The target is sarcosine oxidase subunit gamma from an unclassified Sphingomonas, possibly just one domain of it.

Target sequence: MREETALPPWCRIDRDLRITKIQLRAAPDAAQRLAALLGVAAPAPCRFAMTDTHILAAMAPGEWLLLSSDANAELTASGIEAALCGETALILDVTPGVVALRLTGASATACLAAYTALDLRDAAMPTGSAVRTRFGDFGVFVARTSDAPDYLLIADQSYAPYLLTLIVRSELHTHR

Starting minibinder: GRSSREAKRKFVDQLEEEVDELVRDHPDDEEEREDLIDFLENNREQFSDEEQYEDLIDRLRNA

The predicted pose of the binder on its target:
Amino acid sequence: MREETALPPWCRIDRDLRITKIQLRAAPDAAQRLAALLGVAAPAPCRFAMTDTHILAAMAPGEWLLLSSDANAELTASGIEAALCGETALILDVTPGVVALRLTGASATACLAAYTALDLRDAAMPTGSAVRTRFGDFGVFVARTSDAPDYLLIADQSYAPYLLTLIVRSELHTHR
Amino acid sequence: GRSSREAKRKFVDQLEEEVDELVRDHPDDEEEREDLIDFLENNREQFSDEEQYEDLIDRLRNA
Repeated sequence: MREETALPPWCRIDRDLRITKIQLRAAPDAAQRLAALLGVAAPAPCRFAMTDTHILAAMAPGEWLLLSSDANAELTASGIEAALCGETALILDVTPGVVALRLTGASATACLAAYTALDLRDAAMPTGSAVRTRFGDFGVFVARTSDAPDYLLIADQSYAPYLLTLIVRSELHTHR
Repeated sequence: GRSSREAKRKFVDQLEEEVDELVRDHPDDEEEREDLIDFLENNREQFSDEEQYEDLIDRLRNA
């Protein structure tokens, strides 16, 4: 509400993403099947693969996060069901339960450095990195999507007002 | 929303079936029991019935 109009130019809420959590029991070739659905190679742990319309992140053993545009949501859901047919899997649309932010540039890096323990240098967190970490007192997902740098930050919706407050505070301390 | 609860119920039912099969058919497979325990613990939040969760864990630990 008020925080949206006060957000710094390097931070915007992305309302066009659909976010699917996938929990998968003991199916090693399932990663290849999910990646094949998107026409990409399966990402290594703590990495993501990206197309124009999707991000597939390998979070932990058996845990995946798949981000897609709203336009692709139904086809993506059907494809995931087919690719994981016969497996013990949870496929869950978590979009209404999270907030997704696009963070851009050196100011975004400074903000993440202020509130996370991540080493954000290029060698430590190169483009393609996908990690779960703490931002202040709560858990977030962070992906580095470009060398610019650009980041995607996803948090539980219940933390959205607090998260936005911390971002505004970061801007006040790092005007440069 | 409603489909979220259905997806979780299906998932939990499948996990219970896996526990049943493991305990019944492969009682000596300690590695698979530990793997399944770890998986259940990582997915504890998906269970709406805490007693069901604890029972599955206990059955694996006591197999």

Every structure and binding outcome here comes from computation, with no experimental measurement behind it.

## Mutant 1: F39E

With F39E, the binder may well grip the target far less tightly, according to the prediction. In the starting design, F39 in the binder's second helix rests against the target's L24 and R25. With glutamate there, the binder can no longer be placed reliably. A negative charge near an arginine sounds attractive, but this spot probably needs the ring's broad, nonpolar surface. The starting design remains the incumbent, the best so far.

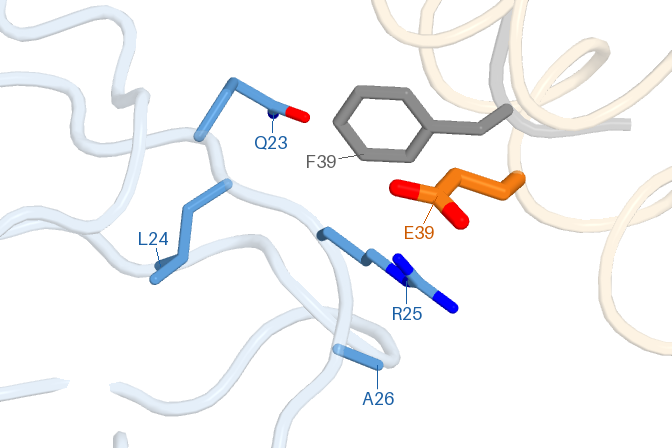
F39E near the target's Q23, L24, R25 and A26, with the old side chain in gray, the new one in orange and target residues in blue. Only one of the repeated predictions is pictured each time, with dashes for its possible hydrogen bonds; the text follows the consensus of the predictions, so the two can differ.

## Mutant 2: H26D, R44P and A63P

This mutant is predicted to lower affinity. None of the three positions touches the target consistently, before or after, yet the binder's F39 loses contact with the target's L24. H26 and A63 lie in loops, while R44 is in helix 2, which a proline could distort. That is a plausible but untested cause, and all three substitutions are dropped.

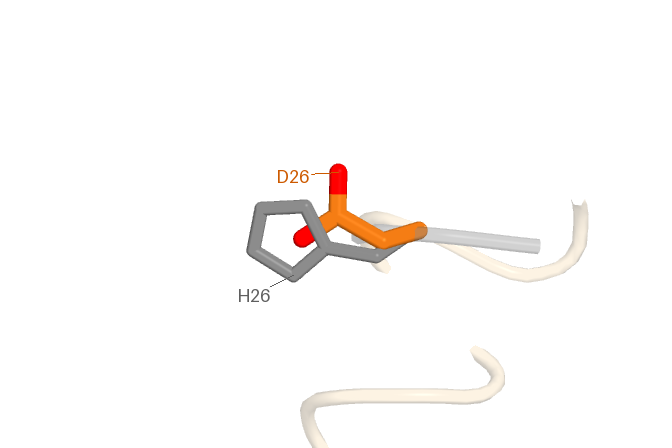
H26D, with the old binder laid onto the new pose and no target residue close enough to draw.

## Mutant 3: A7K

A7K reinforces the modelled interaction. The alanine, in helix 1, only grazes the target's L90 and I91. Lysine reaches further, forming a salt bridge with the target's E81, hydrogen bonding to the backbone of I91 and lying against L92. The binder's F11 also picks up the target's Q23. Lysine seems well suited to a spot with greasy surface for its stem and polar partners for its tip. This mutant becomes the incumbent.

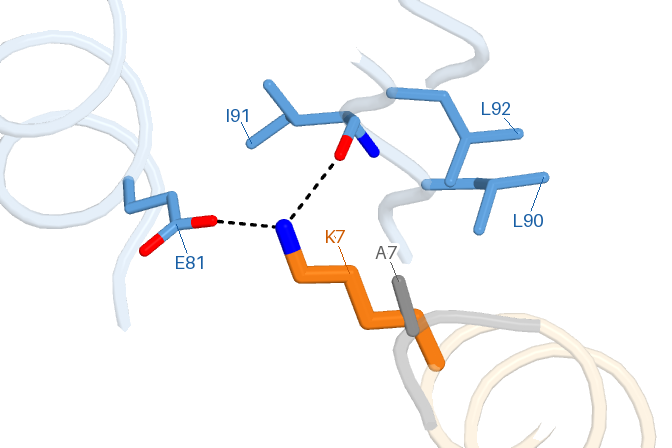
A7K beside the target's E81, L90, I91 and L92.

## Mutant 4: L36W

Owing to L36W, the complex is expected to weaken. Both leucine and tryptophan lean on the target's R25 from helix 2, but in the mutant the binder's E18 loses its salt bridge to that arginine. The bulky ring may disturb the arrangement around R25 without gaining a new partner. Leucine stays.

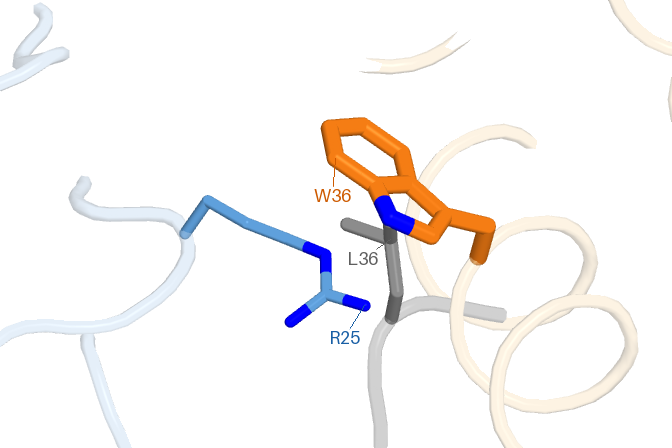
L36W next to the target's R25.

## Mutant 5: K8R

After K8R, predicted affinity is about the same. The lysine in helix 1 lies against the target's L90, and arginine touches L92 as well. Both side chains are long and positive, and the added contact brings no clear benefit, so the incumbent keeps K8.

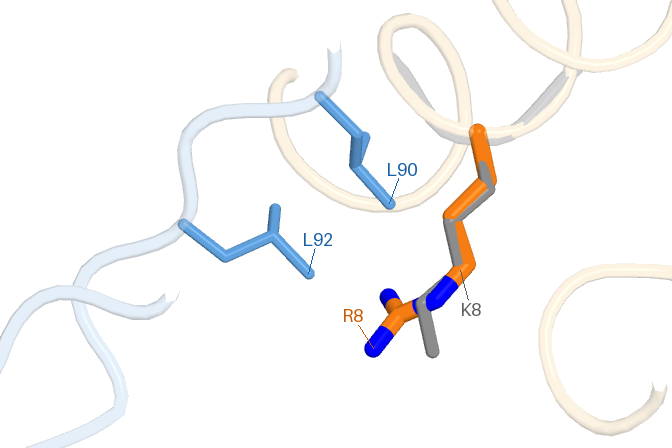
K8R alongside the target's L90 and L92.

## Mutant 6: K8E, E18R and L36I

The computed verdict on this trio is a major setback, with no dependable bound structure. In the incumbent, K8 touches the target's L90 and L36 touches its R25, while E18, in helix 1, forms a salt bridge with R25 and a hydrogen bond with T88. E18R puts a positive charge opposite another, making repulsion a reasonable suspect, though the other substitutions could contribute. None is kept.

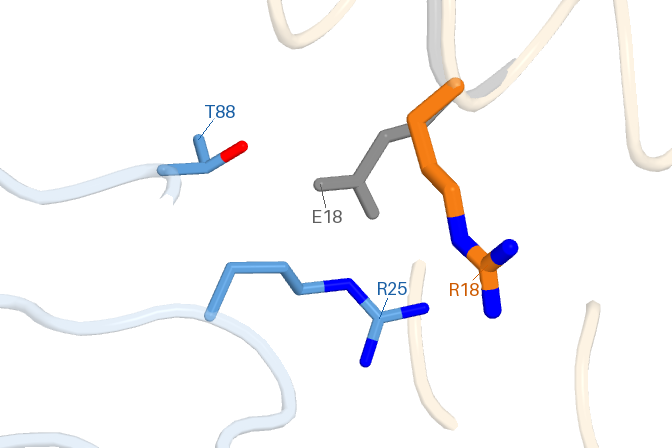
E18R near the target's R25 and T88, with the mutant laid onto the earlier pose.

## Mutant 7: E17A and D55Y

With E17A and D55Y, the binder is expected to hold the target much as before. These positions, in helices 1 and 3, have no lasting contact with the target in either version, which probably explains why losing both acidic side chains matters so little. The incumbent stands.

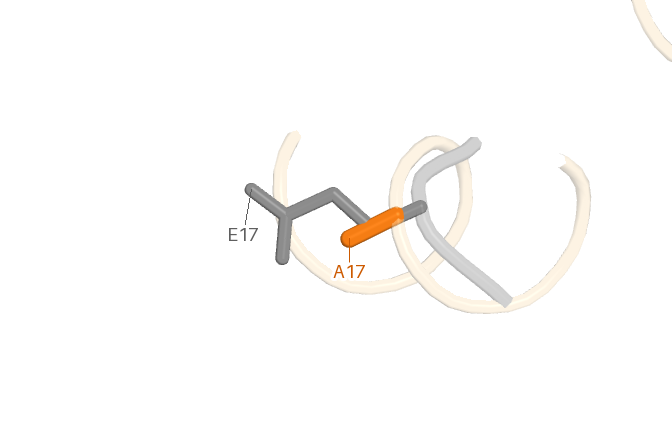
E17A, with no target residue near enough to show.

## Mutant 8: K7L and E18R

This pair is predicted to lower affinity sharply, and it yields no trustworthy complex. Leucine cannot reproduce K7's polar links to the target's E81 and I91 backbone, and arginine again replaces an acid facing the target's R25. Both mutants carrying E18R fare badly, but each has other changes, so its share is unknown. The pair is discarded.

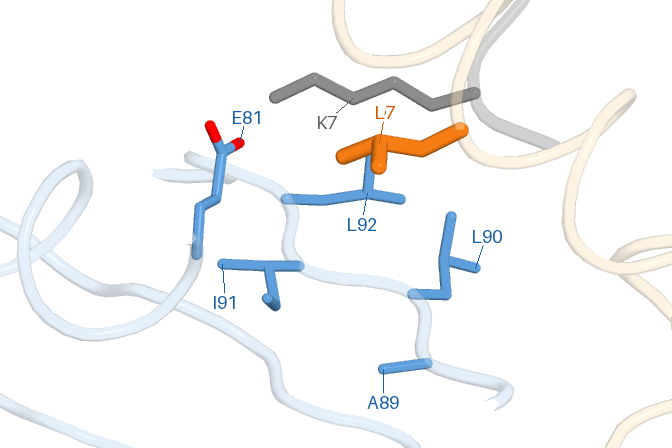
K7L by the target's E81 and A89 through L92, with the mutant overlaid on the earlier pose.

## Mutant 9: F39L and Q46A

These helix 2 substitutions undermine the computed interaction. F39 touches the target's L24, R25 and G62, whereas leucine keeps R25, gains Q23 and gives up the rest. Alanine loses Q46's contact with the target's L90.

Elsewhere, the binder's N43 gains a hydrogen bond to the target's K21, but K7 and K8 slip off the target's L92 and L90, respectively. The smaller side chains may seat the binder less snugly, and neither is carried forward.

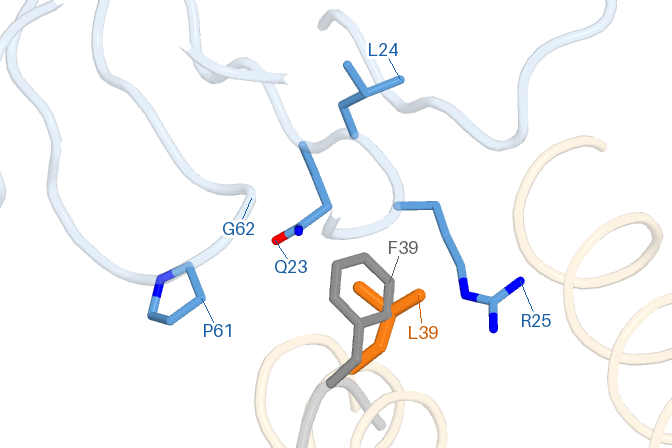
F39L among the target's Q23, L24, R25, P61 and G62.

## Mutant 10: K8V and Q14W

Owing to K8V and Q14W, the modelled complex weakens greatly, to the point that the binder's position is uncertain. In the incumbent, K8 meets the target's L90 and Q14 meets its T88. Valine is a poor helix former and tryptophan may be too large here, so either could be responsible. Both are rejected.

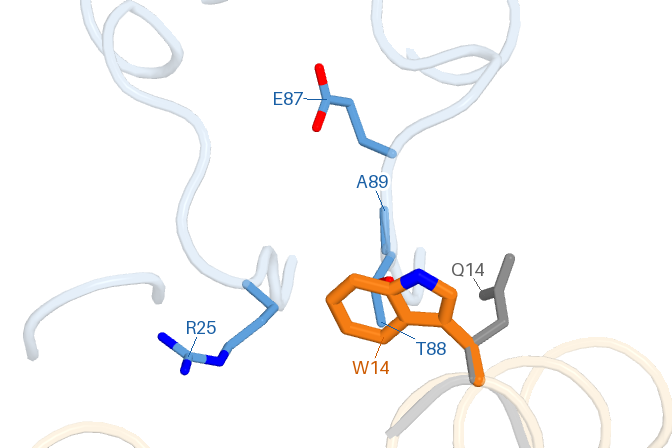
Q14W near the target's R25, E87, T88 and A89, with the mutant superposed on the earlier pose.

## Mutant 11: K7M and F11L

After K7M and F11L, predicted affinity is much lower, and no convincing binding mode emerges. F11 spreads from helix 1 across the target's Q23, T88, A89 and L90, a patch that leucine would probably cover less fully. Methionine has much of lysine's length but no charge for the target's E81. The effects cannot be separated, and the incumbent is unchanged.

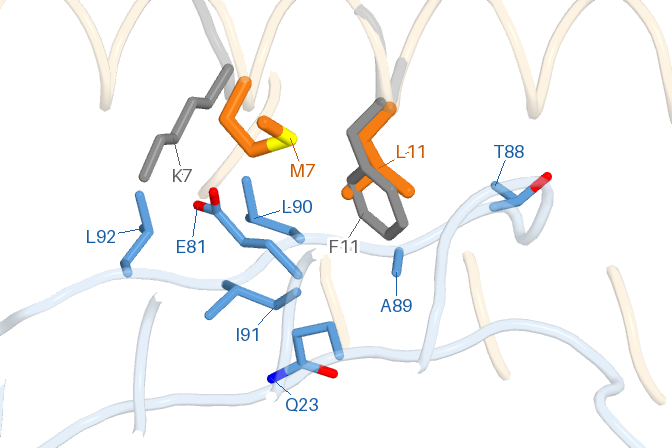
F11L and K7M facing the target's Q23, E81 and T88 through L92, with the mutant laid onto the earlier pose.

## Mutant 12: K7S

The prediction for K7S is a setback. Serine keeps the hydrogen bond to the target's I91 backbone but loses E81 and L92. The binder's K10 takes over the salt bridge to E81, and K8 shifts from the target's L90 to L92, while F11 and N43 lose close contact with the target's Q23. The backbone bond apparently cannot substitute for lysine's reach, so K7 stays.

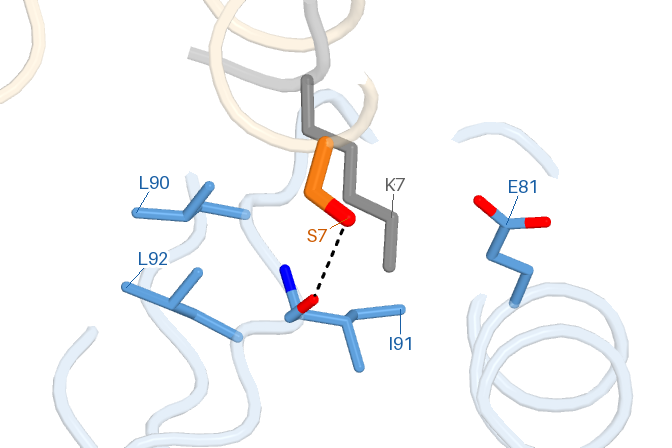
K7S beside the target's E81, L90, I91 and L92.

## Mutant 13: Q14E and F39Y

With Q14E and F39Y, the binder is predicted to hold on far more weakly, and its placement becomes unreliable. Both changes look modest. However, one puts a charge where Q14 touches the target's T88, and the other adds a hydroxyl to the ring lying against the target's L24, R25 and G62. Either group might be costly to bury. Neither substitution is kept.

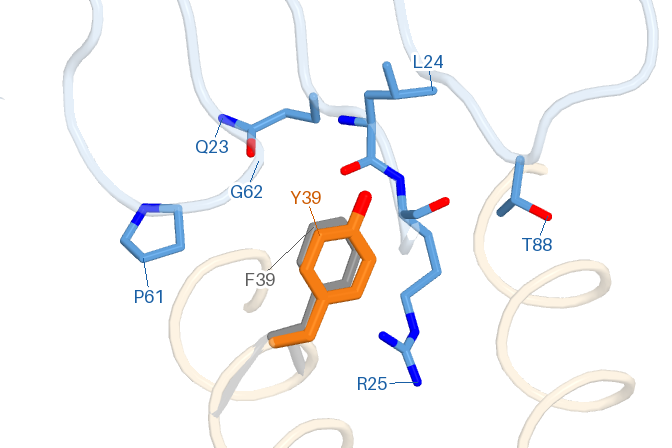
F39Y amid the target's Q23, L24, R25, P61, G62 and T88, with the mutant overlaid on the earlier pose.

## Mutant 14: S4P, E18N and N42Q

This combination is predicted to enhance affinity. In helix 2, N42 only brushes the target's A60, while the longer glutamine hydrogen bonds to the target's Q23 and the backbone of P61. Asparagine at position 18 still touches the target's R25 and hydrogen bonds to T88, but gives up the salt bridge. Proline, near the start of helix 1, skims the target's L92 just as serine does.

The new hydrogen bonds are the most visible explanation, although no mutant tests N42Q alone. All three substitutions enter the incumbent.

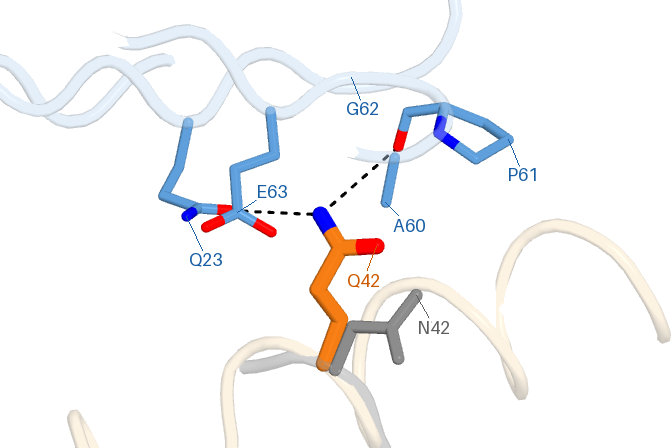
N42Q with the target's Q23, A60, P61, G62 and E63.

## Mutant 15: R2L

R2L severely undermines the predicted interaction, leaving no credible bound arrangement. R2 sits in the loop at the binder's N-terminus and has no persistent target contact in the incumbent, so the contacts do not explain this result. Arginine is retained.

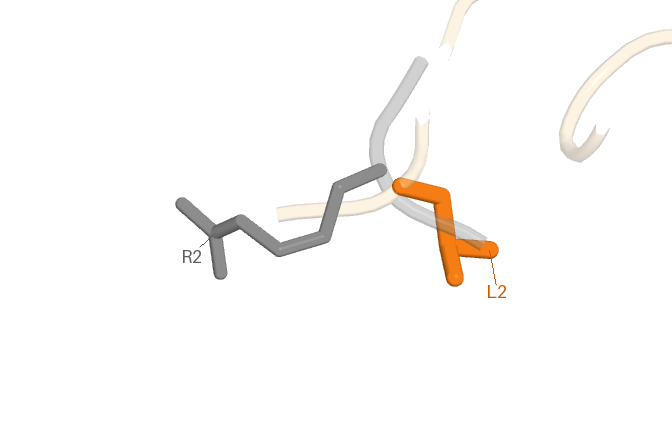
R2L, with the mutant laid onto the earlier pose and no target residue within drawing range.

## Mutant 16: L36A, Q42R and E45Q

Owing to these helix 2 substitutions, the complex is expected to weaken drastically, and its geometry is left in doubt. Alanine trims the side chain that meets the target's R25. Arginine replaces the glutamine bonded to the target's Q23 and P61, and E45Q removes the charge paired with the target's K21. Any of these could matter, and all are dropped.

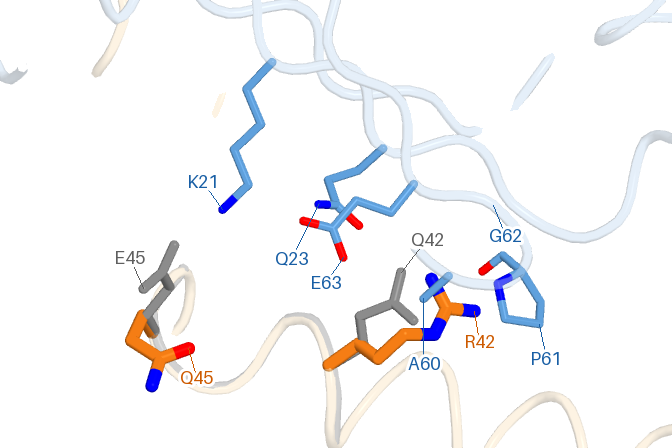
Q42R and E45Q near the target's K21, Q23 and A60 through E63, with the mutant superposed on the earlier pose.

## Mutant 17: K7A

After K7A, computed affinity is lower. In this incumbent, K7 hydrogen bonds to the target's I91 backbone and lies against L92, though it shows no salt bridge to E81. Alanine only grazes that strand.

The binder's R2 and K10 now pair with the target's E81, and K8 moves from the target's L90 to L92, while N18 loses the target's R25 and F39 loses its G62. Lysine's value therefore seems to go beyond supplying a charge for E81, and it stays.

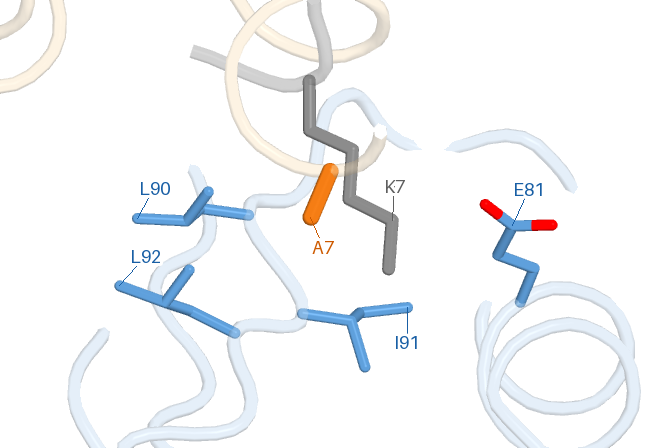
K7A next to the target's E81, L90, I91 and L92.

## Mutant 18: N18D and Q46N

The modelled result of N18D and Q46N is an improvement. Aspartate is nearly the same shape as asparagine and keeps its contacts with the target's R25 and T88, while its charge restores the salt bridge to R25. At position 46, the shorter asparagine still touches the target's L90. The salt bridge is a likely contributor, but the substitutions are only tested together. Both are kept.

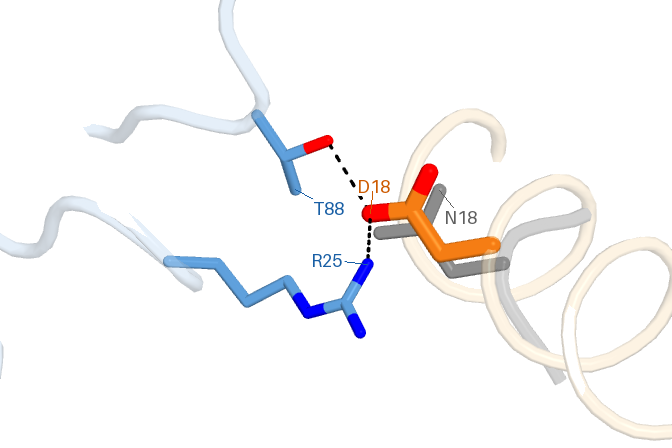
N18D beside the target's R25 and T88.

## What this target wants

The best design overall is mutant 18, which differs from the start by S4P, A7K, E18D, N42Q and Q46N. It is predicted to bind far better than the starting design, and its interface is modelled with confidence.

Final sequence: GRSPREKKRKFVDQLEEDVDELVRDHPDDEEEREDLIDFLEQNRENFSDEEQYEDLIDRLRNA

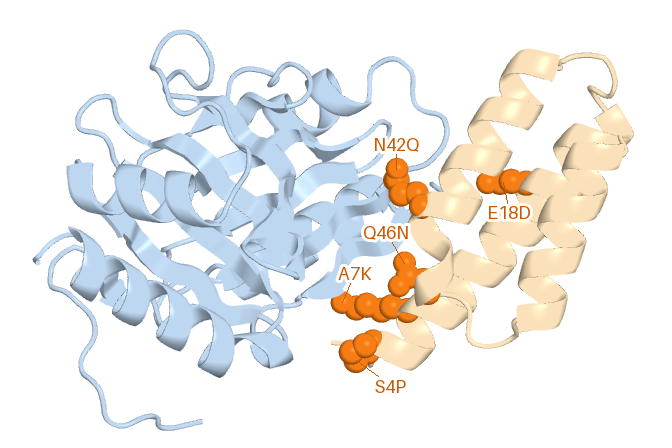
The final complex, with the target in pale blue, the binder in pale orange and side chains that differ from the start as orange spheres.

On binder helix 1, the predictions favor lysine at position 7, reaching the target's E81, I91 backbone and L92. This is the only gain traced to a single substitution, and both alanine and serine fall short. A long, basic side chain suits position 8, beside the target's L90 and L92. F11 covers the target's Q23 and T88 through L90, with Q14 and L15 also resting on T88.

Around the target's R25, the favored arrangement combines acids at binder positions 18 and 32 with leucine at 36 and phenylalanine at 39. Asparagine is workable at 18, though the best design has aspartate. Further along helix 2, the models favor amides and an acid: Q42 for the target's Q23 and P61 backbone, N43 for Q23, N46 for L90 and E45 for K21.

The clearest things to avoid are glutamate at 39, tryptophan at 36, a short side chain at 7 and leucine in place of R2, which pairs with the target's E81 in the final model. Arginine at 18, proline at 44, a smaller residue at 11, other replacements for F39 and changes to Q14 also look unfavorable, though that evidence comes only from combined substitutions.